# Shaping a nanobody against a cyclophilin-like protein

The starting design is a nanobody (VHH) that rests all three of its binding loops, the CDRs, against a cyclophilin-like domain-containing protein from Coriobacteriia. Every structure and binding verdict here is a prediction drawn from a modelled interface, with nothing measured.

Target sequence: MTTIKLVFGNTEVFAQPNDSQTAKAFAEKLPVTIPVGGTGIDFCGRMPFALPYDEADVHSGWVNGDVNYNPHGGWFAVLYGDEEHSGRYGDQVVMGRIEGSELAKVQSLDGDFDLRIELA

Starting nanobody: QWQLVESGGGLVQAGGSLRLSCTASGFTFEDYVMGWYRQTAGNEREWVAFITLGGTTNYADSVKGRFTISRDNAKNTVYLQMNSLKPEDTAVYYCAASKSPFFRDRDVIAYWGQGTPVTVSS

Here is the predicted structure of the unmutated complex.
């Protein structure tokens, strides 16, 4: 079973990748460091490479905990807030999800990070 | 045709306050992340503040505690209350709208206003 570790400074957060071609391609690029900024609803930053995706996987909205790629804008995001309004945001491809007990760790973080992402 | 119209800029003494307004038309305002960028001479536009569809606010470090962003969806208007103004706040302020929560990156901005100048004298 593959687990992804997200390192926000001194805070380690674990996520499970899904079986999509996008998630598999992302895992092949690890380890990677992505500069991200906190927005109050996610930590987001420019994805440093293009990933393959199925158009059928592109959707609006998220569930808090989603680790997503936006293929049309080239963004990486860790979504942790405001899922009830998320349906108005498009262009999401889910690559994985933060393990349930870990979500609160992300919600407690603020500011900008050089987010280190690696296979656990 | 979409439109963003800023108002409320001008000349103010250091320590003073201004309230910027930006009224939108031609798109569904409540579906957009709304916010402000500013530009000083010789520099790129920088994000200042934004407010999400759900009302979550975010501020650049240089303005935290001094500026407050709010929105009124019934009036299609976003506001920037600027208090404790400093000479370094002198800039042209641009209203901006995005369908993306990644408001900090100017490449995701769908609509820009024309800008309203703010000058803070010492």
């Amino acid at each position: 079973m593959t687990t992804i570790k997200l390192v926000f400074g001194n805070t380690e957060v674990f996520a499970q990748p899904n079986d999509s071609q996008t998630a598999k391609a992302f895992a092949e690029k690890l380890p990677v460091t992505i500069p991200v900024g906190g927005t109050g609803i996610d930590f987001c930053g420019r994805m440093p490479f293009a990933l393959p995706y199925d158009e059928a996987d592109v959707h609006s909205g998220w569930v808090n905990g989603d680790v997503n790629y936006n293929p049309h804008g080239g963004w990486f995001a860790v979504l942790y807030g405001d899922e009830e309004h998320s349906g108005r945001y498009g262009d999401q491809v889910v690559m994985g999800r933060i393990e349930g007990s870990e979500l609160a760790k992300v919600q407690s973080l603020d500011g900008d990070f050089d987010l280190r992402i690696e296979l656990a | 045709q979409w439109q963003l119209v800023e108002s409320g800029g001008g000349l103010v003494q250091a320590g003073g306050s201004l309230r910027l307004s930006c009224t939108a038309s031609g798109f569904t305002f409540e579906d957009y992340v709304m916010g402000w960028y500013r530009q000083t001479a010789g520099n790129e536009r920088e994000w200042v503040a934004f407010i999400t569809l759900g009302g979550t606010t975010n501020y650049a470090d240089s303005v935290k505690g001094r500026f407050t962003i709010s929105r009124d969806n019934a009036k299609n208007t976003v506001y920037l209350q600027m208090n404790s103004l400093k000479p370094e706040d002198t800039a042209v302020y641009y209203c901006a709208a995005s369908k993306s929560p990644f408001f900090r990156d100017r490449d995701v901005i769908a609509y820009w206003g024309q800008g309203t100048p703010v000058t803070v004298s010492s």

Residues are numbered sequentially along each chain, without an antibody numbering scheme. In CDR1, Glu30 and Asp31 form salt bridges with target Arg88, while Val33 lies against target Tyr89. CDR2 touches the same pair, along with target Thr39 and Gly40. CDR3 sets Pro101 against target Ile41 and Tyr89, and Phe102 against the target's strand residues Cys44 and Trp75. It also forms salt bridges with target Arg46 and Asp112.

Each trial mutates the working design, the best nanobody so far, and is compared with it.

## Trial 1

Q: Is T52S predicted to weaken the interaction between binder and target?

A: Yes, it weakens the modelled interaction. In CDR2, Thr52 grazes target Ile41, Asp82 and Tyr89. Serine lacks threonine's methyl group and no longer reaches Ile41, suggesting that nonpolar bulk is useful here. Thr52 stays.

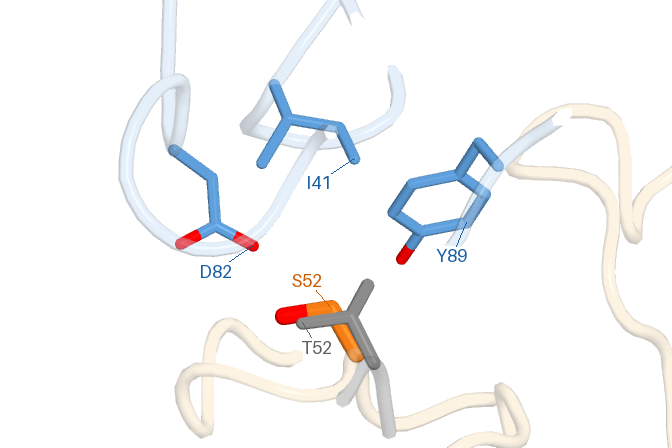
T52S beside target Ile41, Asp82 and Tyr89, with the old side chain gray, the new one orange and target residues blue. In every panel, a dashed line is a polar contact in that particular model; the discussion ignores those that don't recur across predictions.

## Trial 2

Q: Up, down or flat: how does V33T with D105N affect predicted binding?

A: Down. In CDR1, Thr33 replaces valine's packing against target Tyr89 with a hydrogen bond. In CDR3, neutral Asn105 still touches target Trp75 but loses the salt bridge to target Arg46. Binder Phe102 gains contact with target Asn70. Either mutation could be responsible, and neither is kept.

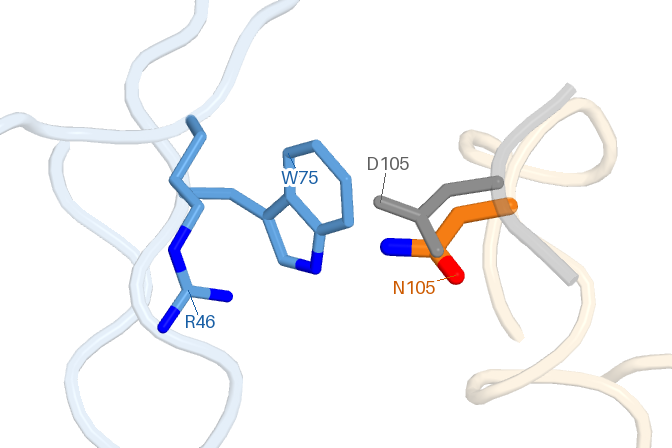
D105N beside target Arg46 and Trp75.

## Trial 3

Q: Would you expect S100G to improve or spoil binding?

A: It is predicted to spoil it. Both serine and glycine at this CDR3 position only brush target Tyr89, so the contacts offer no explanation. Glycine may make the loop too flexible. Ser100 stays.

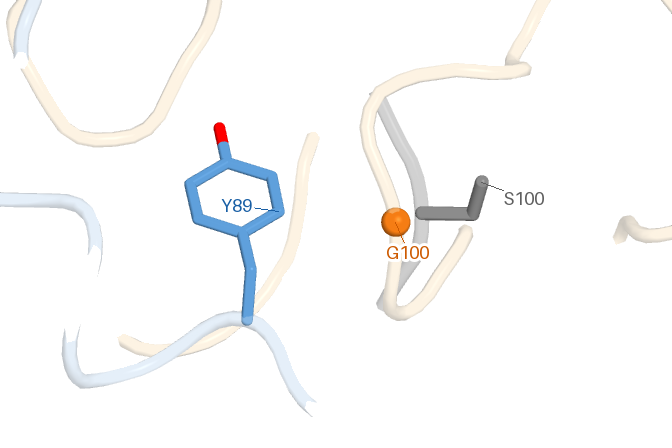
S100G beside target Tyr89.

## Trial 4

Q: Does F102M weaken the modelled interaction?

A: No, it is essentially unaffected. Methionine preserves this CDR3 residue's contacts with target Cys44 and Trp75 and adds target Gly45, while binder Pro101 meets target Asp42. A flexible nonpolar chain apparently can stand in for the ring, but the working design is unchanged.

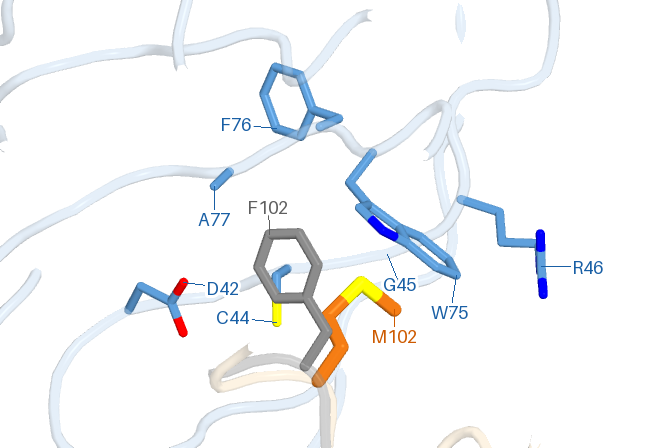
F102M among target Asp42, Cys44, Gly45 and Trp75.

## Trial 5

Q: Does K99R with F102R send predicted binding up, down or neither?

A: Neither: it stays flat. In CDR3, Lys99 only skims target Tyr89, whereas Arg99 hydrogen-bonds to the backbone of target Arg88. Binder Arg102 keeps the packing against target Cys44 and Trp75 and adds a salt bridge to target Asp42. The cost of removing water from charged groups may offset these gains. Neither mutation is kept.

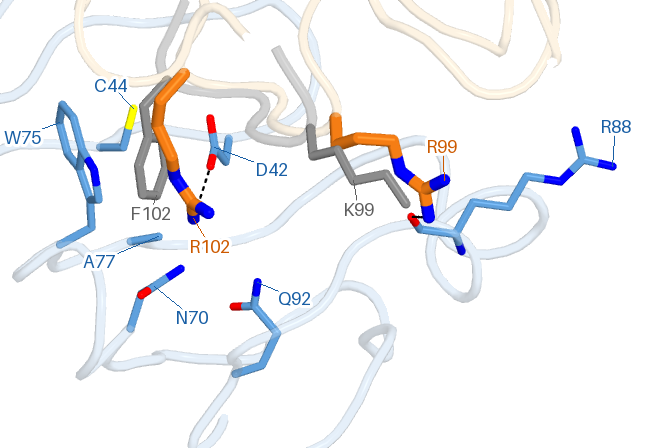
F102R and K99R with target Asp42, Cys44, Trp75 and Arg88.

## Trial 6

Q: Could you say whether D31E tends to improve or spoil computed binding?

A: It tends to spoil it. Asp31 in CDR1 both lies against target Arg88 and forms a salt bridge with it. Glutamate retains only the packing, despite its identical charge. The longer side chain may fit awkwardly here. Asp31 stays.

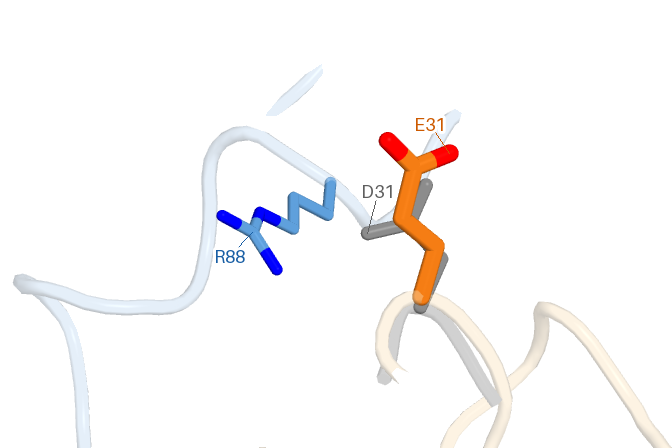
D31E beside target Arg88.

## Trial 7

Q: Do F50H and R104Q together weaken the predicted interaction?

A: No, it is about the same. His50 in CDR2 keeps phenylalanine's contact with target Thr39 and hydrogen-bonds to its backbone, while binder Asn58 loses its bond there. In CDR3, Gln104 trades a salt bridge with target Asp112 for a hydrogen bond to the backbone of target Gly38.

Elsewhere, binder Thr52 settles against target Ile41 and binder Lys64 pairs with target Asp110, but binder Asp31 loses its packing against target Arg88. Gains and losses seem to cancel, and the pair is dropped.

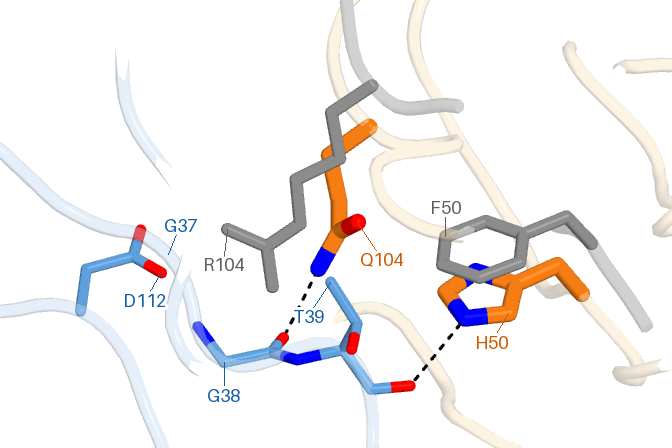
R104Q and F50H with target Gly38, Thr39 and Asp112.

## Trial 8

Q: Up, down or flat: where does N58D with R104L take predicted binding?

A: Far down. Asn58 in CDR2 normally hydrogen-bonds to the backbone of target Thr39, and Arg104 in CDR3 pairs with target Asp112. The variant cannot be placed reliably, so its contacts are unknown. Adding an acid and removing a positive charge may be unfavorable near that aspartate. Both mutations are discarded.

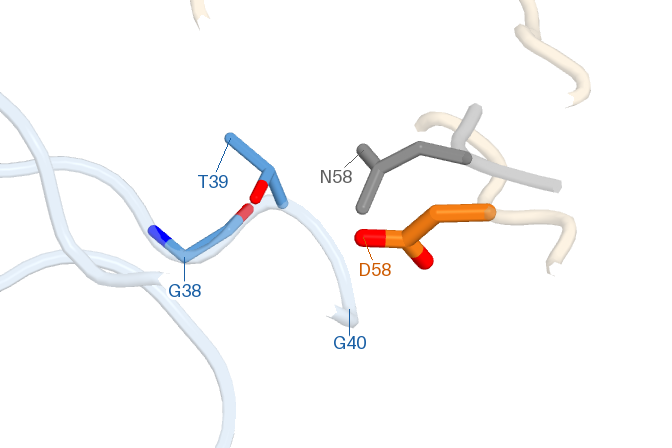
N58D with target Gly38, Thr39 and Gly40.

## Trial 9

Q: Would you expect L53R with F102L to improve or spoil binding?

A: It is predicted to spoil it badly. Leu53 in CDR2 ordinarily rests on target Arg88 and Tyr89, and Phe102 in CDR3 on target Cys44 and Trp75. No trustworthy arrangement emerges for the variant. Repulsion between the new arginine and target Arg88 is plausible, but F102L may contribute too. Neither is kept.

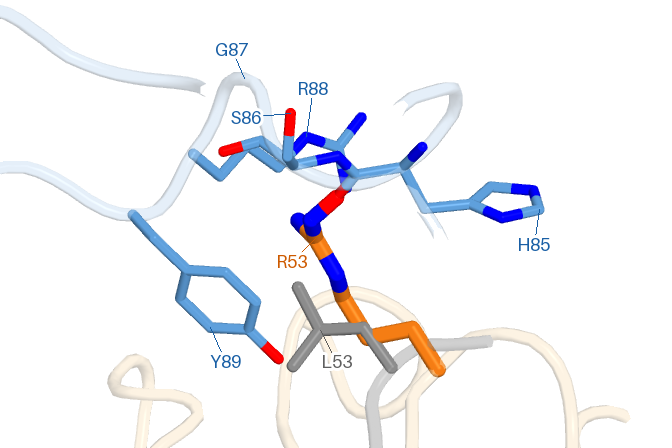
L53R with target His85, Arg88 and Tyr89.

## Trial 10

Q: Does F102I weaken the computed interaction?

A: Yes, it weakens it. Isoleucine touches target Cys44 and Trp75 just as phenylalanine does, so the contacts leave the decline unexplained. Branching near the backbone may suit this CDR3 site less well than methionine's unbranched chain. Phe102 stays.

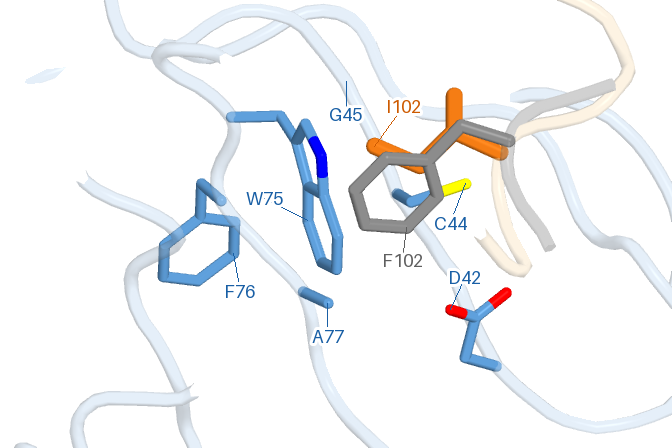
F102I beside target Cys44 and Trp75.

## Trial 11

Q: Up, down or flat: how does S100Y with F102R affect predicted binding?

A: Up. Where Ser100 in CDR3 hardly reaches target Tyr89, the larger Tyr100 lies against target Gly90 and hydrogen-bonds to target Asn70. Binder Arg102 maintains the packing against target Cys44 and Trp75. Binder Leu53 gains contact with target His85 and a hydrogen bond from its backbone to target Tyr89, while the backbones of binder Lys99 and target Gly90 also bond.

Tyrosine may fill unused space, although neither mutation is tested alone. Both enter the working design.

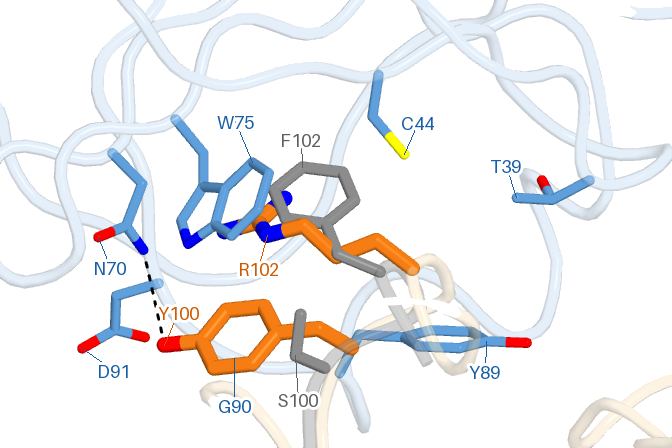
F102R and S100Y with target Cys44, Asn70, Trp75 and Gly90.

## Trial 12

Q: Could you say whether D31T improves or spoils modelled binding?

A: It spoils it severely. Thr31 in CDR1 still touches target Arg88 but cannot form aspartate's salt bridge. Binder Glu30 loses its bridge too, and binder Leu53 loses its new links to target His85 and Tyr89. Binder Thr56 and Arg102 gain contacts with target Ile41 and Asn70, respectively. The branched threonine may shift how the loops sit. Asp31 stays.

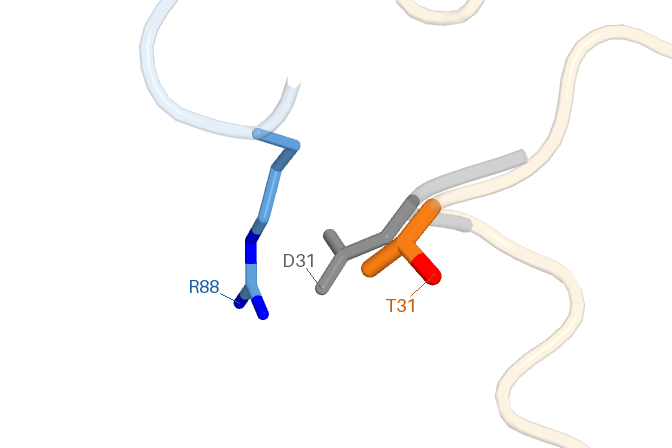
D31T beside target Arg88.

## Trial 13

Q: Is G54L predicted to weaken the interaction?

A: Yes, greatly. The backbone of Gly54 in CDR2 hydrogen-bonds to target Asp82, whereas the leucine variant has no dependable placement. This close approach may leave no room for a side chain, or may need a backbone shape that favors glycine. Gly54 stays.

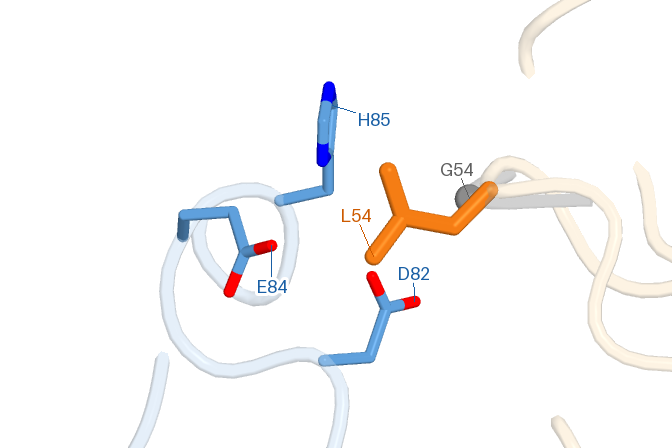
G54L with target Asp82, Glu84 and His85.

## Trial 14

Q: Up, down or flat: what do L53I and P101T do to predicted binding?

A: It goes up. Ile53 in CDR2 preserves leucine's contacts with target His85, Arg88 and Tyr89. In CDR3, Thr101 gives up proline's contact with target Thr39, stays against target Ile41, Asp42 and Tyr89, and adds a hydrogen bond to Asp42. A small hydroxyl-bearing side chain plausibly suits that acid, though the credit cannot be divided. Both mutations carry forward.

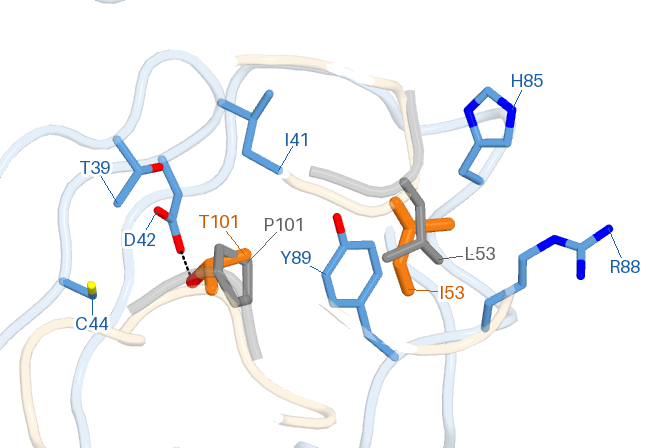
P101T and L53I with target Ile41, Asp42, His85, Arg88 and Tyr89.

## Trial 15

Q: Would you expect D31G to improve or spoil binding?

A: It seems to do neither in the prediction. Gly31 in CDR1 loses the salt bridge and scarcely touches target Arg88. The bridge thus looks dispensable in this working design, and the earlier glutamate and threonine results may owe more to poor fit than to its loss. Asp31 is retained.

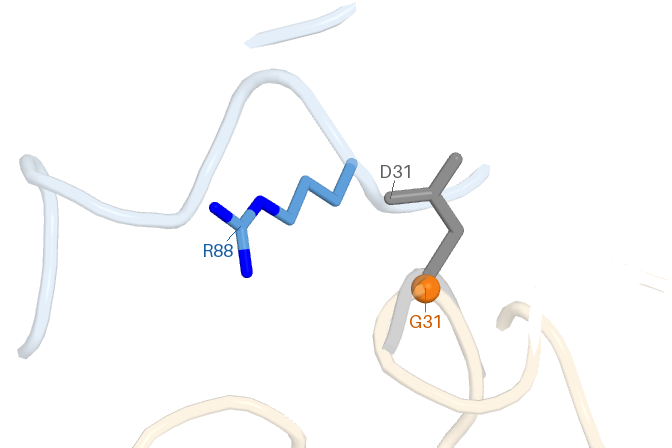
D31G beside target Arg88.

## Trial 16

Q: Does V33L with T101K weaken the modelled interaction?

A: Yes, sharply. Leu33 in CDR1 still meets target Tyr89. Lys101 in CDR3 replaces the hydrogen bond to target Asp42 with a salt bridge and reaches target Trp62. However, binder Asp31, Thr52 and Ile53 lose their packing against target Arg88, Ile41 and His85, respectively. The added bulk may prop the surfaces apart. Neither mutation is kept.

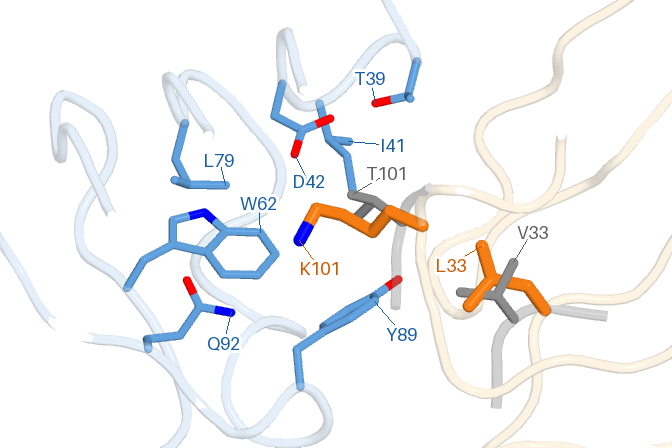
T101K and V33L with target Ile41, Asp42, Trp62 and Tyr89.

## Trial 17

Q: Up, down or flat: how does I53V with T101R affect computed binding?

A: Far down. Like lysine, Arg101 in CDR3 pairs with target Asp42 and reaches target Trp62. In CDR2, the shorter Val53 loses target His85 and its backbone bond to target Tyr89. Hydrogen bonds also vanish between binder Gly54 and target Asp82, and between binder Lys99 and target Arg88 and Gly90.

A long side chain at binder position 101 again seems disruptive, though both trials include a second mutation. The pair is discarded.

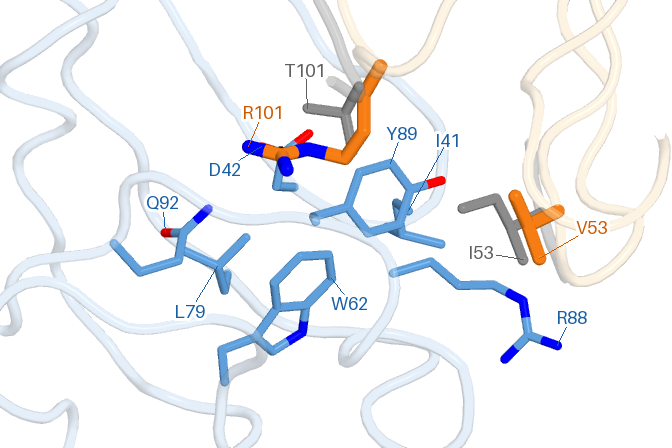
T101R and I53V with target Asp42, Trp62, Arg88 and Tyr89.

## Trial 18

Q: Could you say whether T52L improves or spoils predicted binding?

A: It improves it. Leu52 in CDR2 lies against target Ile41, as threonine does, while binder Phe50 loses contact with target Thr39. The contacts alone do not explain the gain. Leucine may be a better nonpolar partner for isoleucine, consistent with the decline seen with serine. T52L is kept.

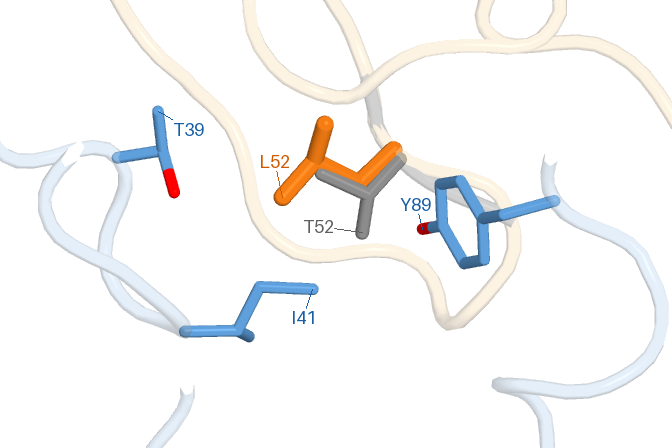
T52L with target Thr39, Ile41 and Tyr89.

## The final design

The best design carries T52L, L53I, S100Y, P101T and F102R. Its predicted binding is far better than the starting nanobody's, and its interface is modelled with confidence.

Final sequence: QWQLVESGGGLVQAGGSLRLSCTASGFTFEDYVMGWYRQTAGNEREWVAFILIGGTTNYADSVKGRFTISRDNAKNTVYLQMNSLKPEDTAVYYCAASKYTRFRDRDVIAYWGQGTPVTVSS

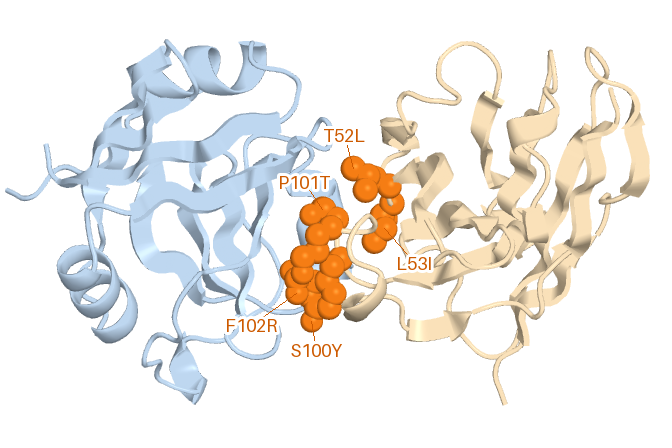
The whole final complex, with the target pale blue, the binder pale orange and side chains that differ from the start as orange spheres.

## What this target wants

The predictions favor nonpolar packing around the target's Ile41 and its His85, Arg88 and Tyr89 patch, supplied by binder Val33, Leu52 and Ile53. In CDR3, they favor a combination of tyrosine at 100 against target Gly90, a compact hydrogen-bond donor at 101 beside target Asp42, and a long side chain at 102 across target Cys44 and Trp75.

Polar contacts complete the modelled interface. Binder Asn58 and Lys99 bond to the target's backbone, while binder Asp31, Arg104 and Asp105 pair with target Arg88, Asp112 and Arg46, respectively, although the first two bridges appear dispensable in some settings.

On the binder, the predictions argue against serine at 52, leucine in place of Gly54, glycine at 100, isoleucine at 102, and glutamate or threonine at 31. Paired mutations also cast doubt on long, positively charged residues at 53 or 101. A new salt bridge appears to be a poor trade when the surrounding packing and backbone hydrogen bonds give way.